A tyrosine on the last helix of profilin from Plakobranchidae sits at the center of this binding site, offering a broad ring to pack against and a hydroxyl for hydrogen bonds. Facing it is an 85-residue helical minibinder.

Target sequence: MSSWDTYVDNLEKGLGQCKYVAILGKSGDSPLSIWAESPDKSSLNPSHAELLSVAASVMKEDNSLMGTGLQLGGVKFACIRSEPGVLICQGKYENKDYSLVFASTGNCLLIGFNPQAEVKTTKVREAVEVMKNYLKEAGY

Starting binder: MSESEEAERRREERRKLGLEFLSIAMQLIAENEIPEEEARRLRAEILRKAAEMINNPDEDEIRRLIAKIRRMLAEARRRRRARRQ

Predicted starting complex, target first:
Amino acid sequence: MSSWDTYVDNLEKGLGQCKYVAILGKSGDSPLSIWAESPDKSSLNPSHAELLSVAASVMKEDNSLMGTGLQLGGVKFACIRSEPGVLICQGKYENKDYSLVFASTGNCLLIGFNPQAEVKTTKVREAVEVMKNYLKEAGY
Amino acid sequence: MSESEEAERRREERRKLGLEFLSIAMQLIAENEIPEEEARRLRAEILRKAAEMINNPDEDEIRRLIAKIRRMLAEARRRRRARRQ
């Protein structure tokens, strides 16, 4: 298991607040790439092209997504809160219990998702942000 | 194995230990009935300690701390189960 797969596993099983996780990042002048992704994609199954496109939009932090929302893995999300380095999203329509959180260190983006109604969006956000801050302290 | 490969392997192991500590300590906070203001301060302290483990060369000290927190978590879970029954 790579170092990045260990982070995904921790968000899924250790902290236990996410059912789908992705980590994207860049090193120096390299293009954004997918560093790790949940092996079980039964809850959310974005294509890699979709992940890269969404991640690039989120990392711009220009607030356009607050107006348009976003789609990931065939699910439409409203973007309900934007803060420096953090974007909080909630599923639309029949998926209103779906939580989707993005947290960025500037060169690295963590994506955490949970479809379960009993797991509140604030808990998903807390877990993703804790991991983002740990990565930032580790030099990412 | 070259020195640089061994150094990277040891750093990766410390990162894994830091993550293990972070996860267990956060679960311990969740298992206890700690007021949110105090819980917030404890989570910040735990994050700082986990990050320090990346640079701590004494892996045995880190493993002993993790073992201690695991015992505390197990005890907290036993207490919670007893309260529910």

Every structure and effect on binding here is a computed prediction, presumably a reasonable guess, and none has been measured.

That tyrosine is the target's Y134. At the start, the binder surrounds it with R15, L19 and L22 from helix 1 and L47, A50 and I54 from helix 2. Each mutant is built from the best design so far, called the parent, and compared with it.

L47Y is computed to be strongly unfavorable. The parent's leucine, on helix 2, lies against target N133 and Y134, and with tyrosine there the binder has no reliable predicted placement. The larger ring may simply not fit.

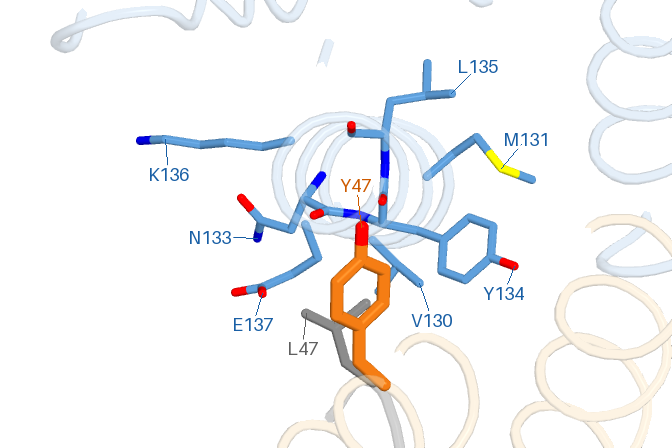
L47Y overlaid on the parent's pose near target N133 and Y134, with the old side chain gray, the new one orange and target residues blue. Here and below, any dashes link polar atoms that lie close in one sampled model; some don't hold up in repeat predictions, and the text doesn't count them.

A50K also comes out as strongly unfavorable. Alanine's methyl group rests on target Y134, whereas the lysine mutant yields no convincing complex. A long, charged side chain is probably hard to accommodate so close to the ring.

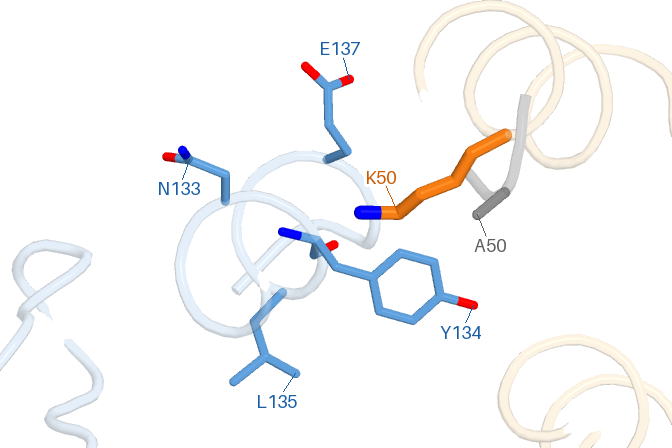
A50K overlaid on the parent's pose, beside target Y134 and E137.

For E12L+L22K+Q27S+A51Q, the computed effect is heavily unfavorable. In the parent, these binder positions meet target S3, the V130 and Y134 pair, the G14 backbone and E137, respectively. The mutant's placement is too uncertain to trace new contacts. Putting a charge at nonpolar position 22 is a plausible cause, but this mutant cannot separate the replacements.

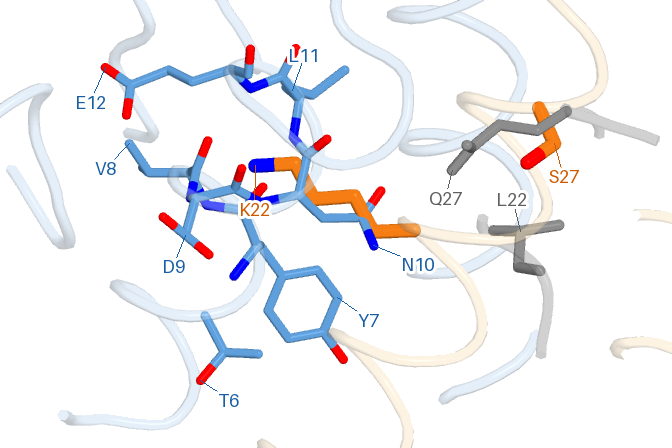
L22K and Q27S overlaid on the parent's pose, with target T6, Y7 and N10.

Q27N+L47V is computed to be about neutral. The shorter amide at 27 still hydrogen bonds to the backbone of target G14, and valine keeps N133 while losing touch with Y134. This trimming seems tolerable, but the parent stays.

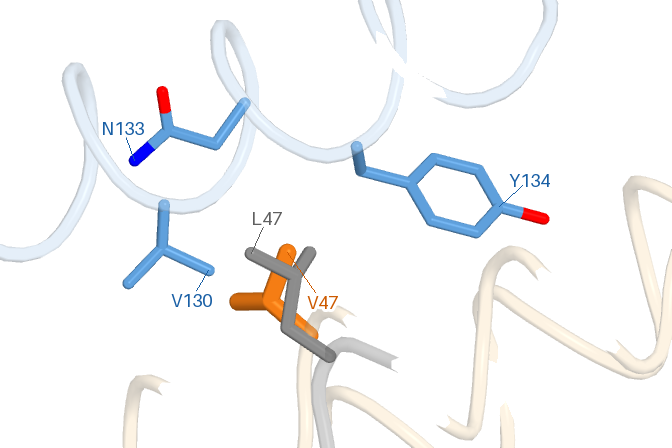
L47V beside target V130, N133 and Y134.

S23F is unfavorable in the prediction. The small serine on helix 1 sits against target G14, and phenylalanine leaves the docking uncertain. Glycine lets a neighboring helix come very close, which likely leaves little space for a ring.

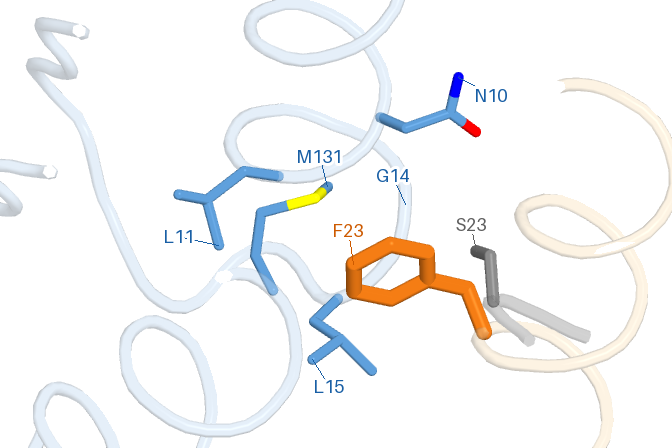
S23F near target N10, G14 and L15.

On its own, L22K is computed to be very unfavorable. Leucine covers target V130 and Y134, and no dependable complex emerges with lysine, presumably because burying a charge on that greasy patch is costly. This replacement alone could account for the earlier combination that contained it.

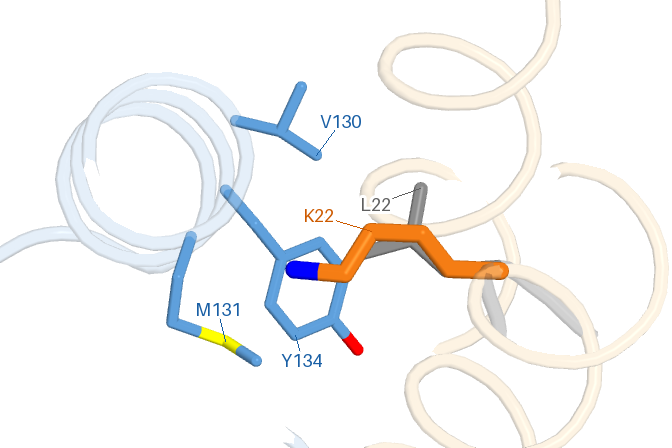
L22K overlaid on the parent's pose, facing target V130, M131 and Y134.

L22Y, at the same position, is predicted to be unfavorable, though less severely. Leucine's fit against target V130 and Y134 again gives way to an uncertain placement. Since tyrosine is uncharged, size and shape appear to matter here as well.

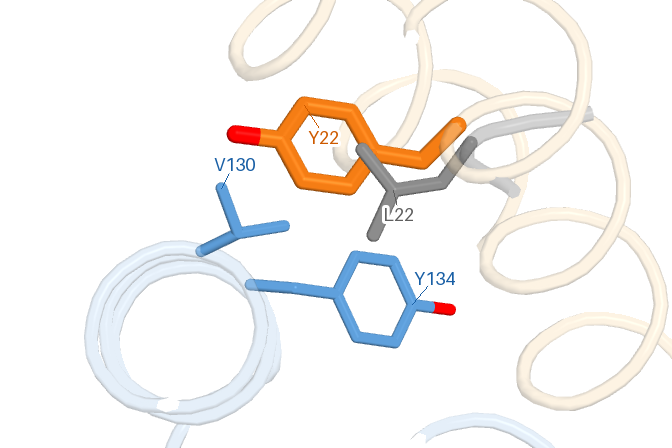
L22Y next to target V130 and Y134.

A51K has an unfavorable computed effect. Alanine touches target E137, so lysine might seem to offer a salt bridge, but no trustworthy arrangement appears. An opposite charge nearby is evidently not enough.

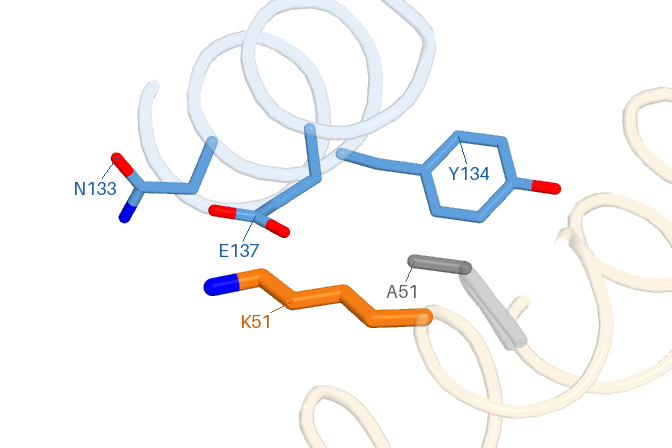
A51K with target N133, Y134 and E137.

K16E makes essentially no computed difference and is not kept. Lysine only grazes target T6, and glutamate grazes S3 and T6, so this helix 1 position is probably too peripheral for its charge to count. Elsewhere, binder R43 stops packing against target E126, with no evident cost.

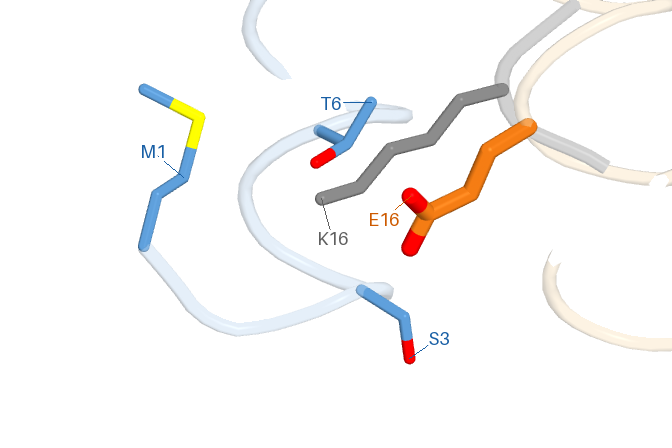
K16E near target M1, S3 and T6.

R43Q is computed to be favorable and becomes the parent. On helix 2, arginine's packing and salt bridge with target E126 give way to a glutamine hydrogen bond. Surrendering a salt bridge sounds costly, but exposed ones are often worth little. Binder E36 also no longer sits close to E126, and relief of that repulsion may explain the gain.

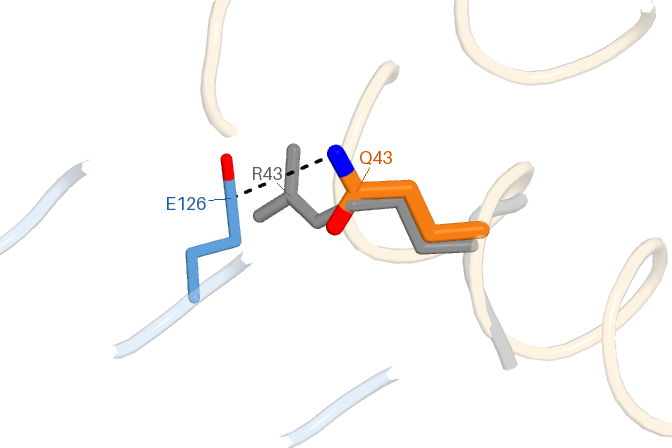
R43Q beside target E126.

With S23T+A30W, the prediction is favorable, and both replacements carry forward. Threonine keeps the hydrogen bond that serine makes to target N10 in the current parent, and adds packing against G14 and L15. Where alanine had no lasting contact, tryptophan spreads across target L15, Q17, E126 and A127 and hydrogen bonds to E126. Binder Q43 also gains contact with target V130. The indole's reach is a tempting explanation, but neither replacement is tested alone.

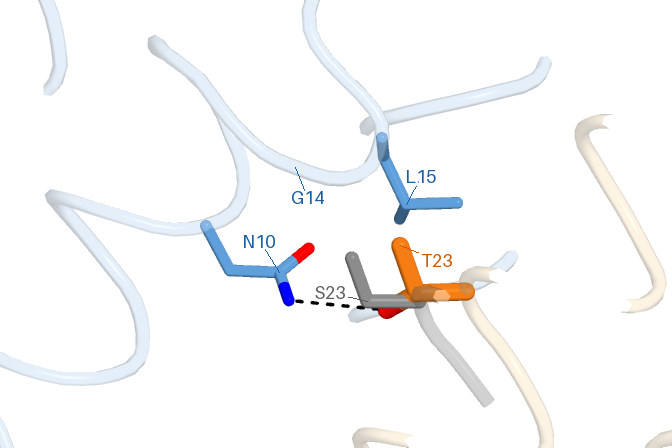
S23T among target N10, G14 and L15.

E12M+R15I+A39S+L42I is computed to be favorable, and the whole set enters the parent. Isoleucine at 15 retains the backbone hydrogen bond to target Y134 and adds nonpolar packing on Y134 and A138. Binder M12 only brushes target S3 and Y140, S39 brushes E126, and I42 makes no consistent contact. Meanwhile, binder R11 gains a hydrogen bond to the target's A138 backbone, and Q43 loses V130. Closer packing around the tyrosine may be what helps, though the credit belongs to the group.

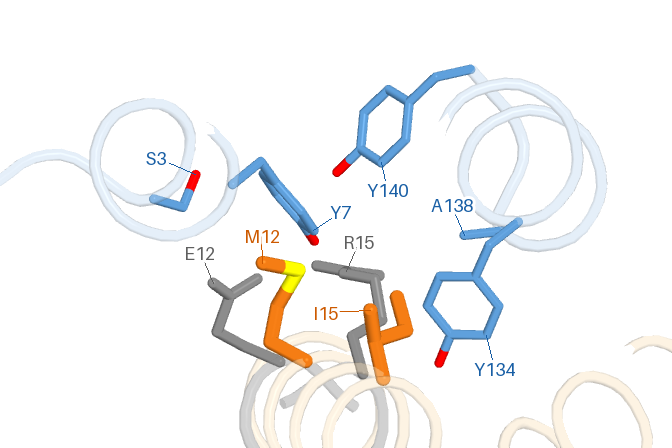
R15I and E12M with target S3, Y134, A138 and Y140.

L22R proves sharply unfavorable in the calculation. With leucine gone from target V130 and Y134, the binder cannot be placed with any assurance. Lysine, tyrosine and arginine are all longer and more polar than leucine, suggesting a snug, nonpolar space.

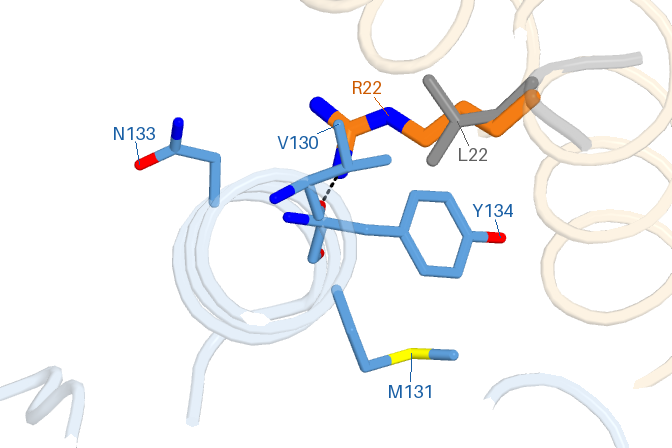
L22R facing target V130, M131 and Y134.

The computed result for L19Y+L22F+Q27F+Q43E is strongly unfavorable. The parent's L19 nestles among target Y7, N10, M131 and Y134, with L22 alongside, while Q27 and Q43 hydrogen bond to target G14 and E126. No credible complex remains. The rings may crowd the interface and the new glutamate may repel E126, but these effects cannot be told apart.

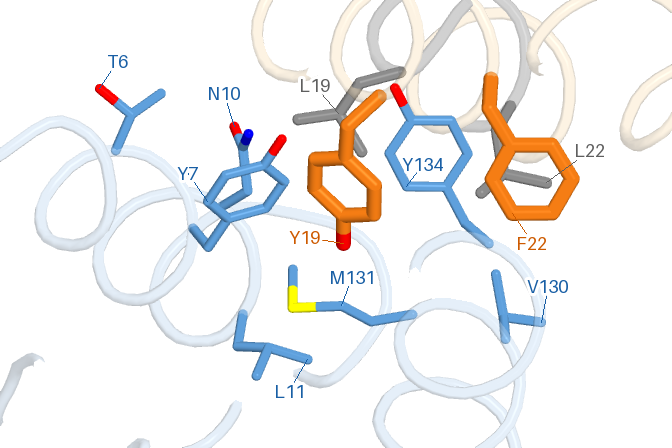
L19Y and L22F among target Y7, N10, V130, M131 and Y134.

R11Y+G18I+T23F+W30R is likewise computed to be highly unfavorable, and its docking is unresolved. It removes the arginine that reaches target A138 and the tryptophan that now covers L15, Q17 and K123. It also adds bulk at 18 and 23, where helix 1 passes target Y134 and G14. Any of these could contribute.

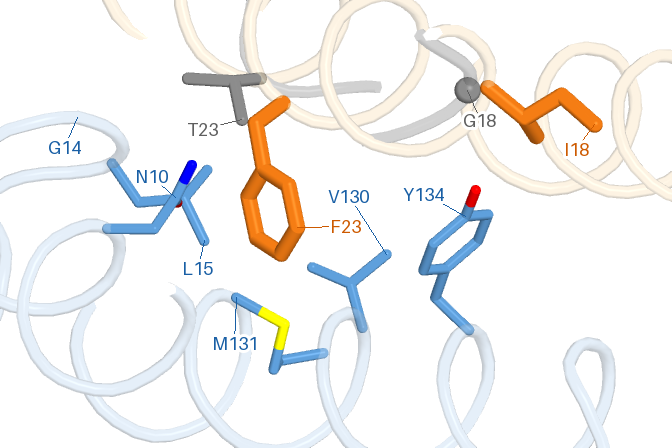
T23F and G18I overlaid on the parent's pose, near target N10, G14, L15 and Y134.

K49L+A51V comes out roughly neutral, leaving the parent unchanged. Neither residue at binder position 49 steadily engages the target. Valine at 51 keeps target E137 and also reaches Y134, without a predicted benefit.

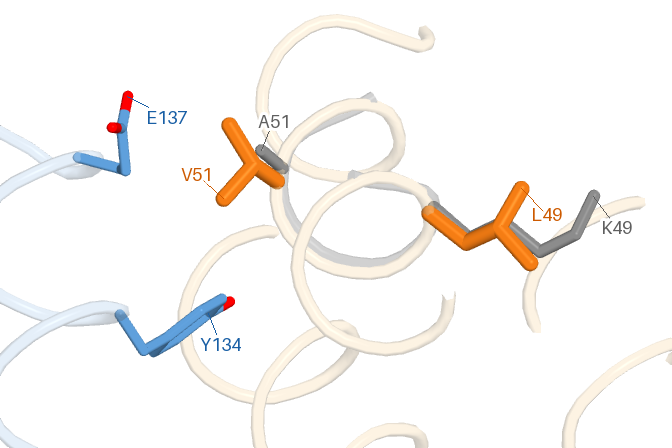
A51V and K49L with target Y134 and E137.

G18A is computed to be strongly unfavorable, despite adding just a methyl group. Both glycine and alanine merely skim target Y134, and the losses appear nearby. Binder R11 loses its hydrogen bond to target A138, I15 loses its packing there, and the L19 backbone loses its hydrogen bond to Y134. The methyl may nudge helix 1 away from its close seat on the tyrosine.

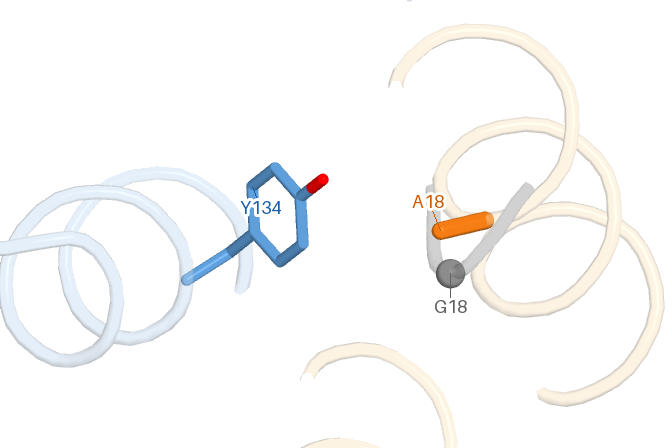
G18A beside target Y134.

A51V alone is neutral in the prediction and is not adopted. Valine again adds target Y134 to alanine's contact with E137, a reminder that extra contact need not improve a design.

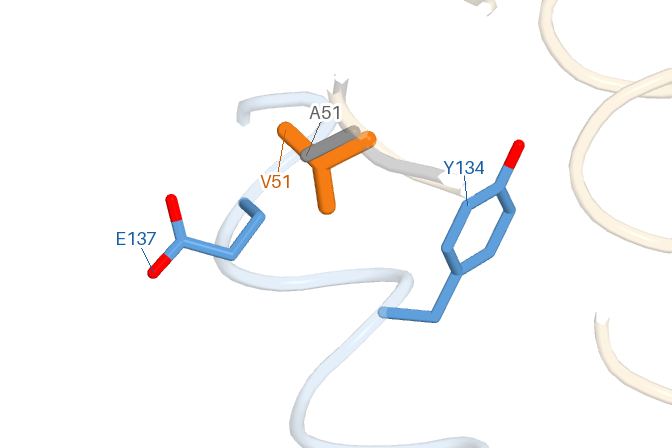
A51V next to target Y134 and E137.

The best design overall carries E12M+R15I+S23T+A30W+A39S+L42I+R43Q. It is computed to be far more favorable than the start, and its interface is predicted with confidence.

Final binder: MSESEEAERRRMERIKLGLEFLTIAMQLIWENEIPEEESRRIQAEILRKAAEMINNPDEDEIRRLIAKIRRMLAEARRRRRARRQ

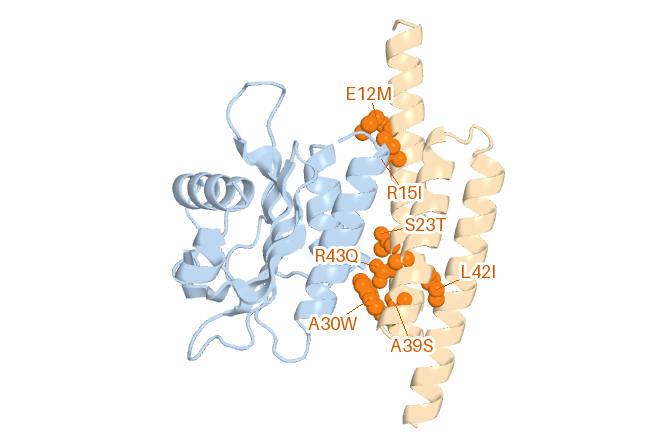
The final complex, with the target pale blue, the binder pale orange and side chains that differ from the start as orange spheres.

Above all, the predictions favor a close, nonpolar fit around target Y134. Binder I15, L19, L22, L47, A50 and I54 supply it with aliphatic side chains, while glycine at 18 appears to leave necessary room. Farther along helix 1, they favor a small polar residue at 23 by target N10 and G14, M26 against L15 and V130, and an amide at 27 for the G14 backbone. Tryptophan at 30, introduced together with T23, extends the contact over target L15 and Q17. At the edges, the best design uses neutral Q43 to hydrogen bond with target E126, and R11 to reach the A138 backbone.

The predictions argue against lysine at binder positions 22, 50 and 51, arginine at 22, aromatic rings at 22, 23 and 47, and even a methyl at 18. This target seems to accept a large ring at the rim of the site, but prefers compact, uncharged side chains at its center.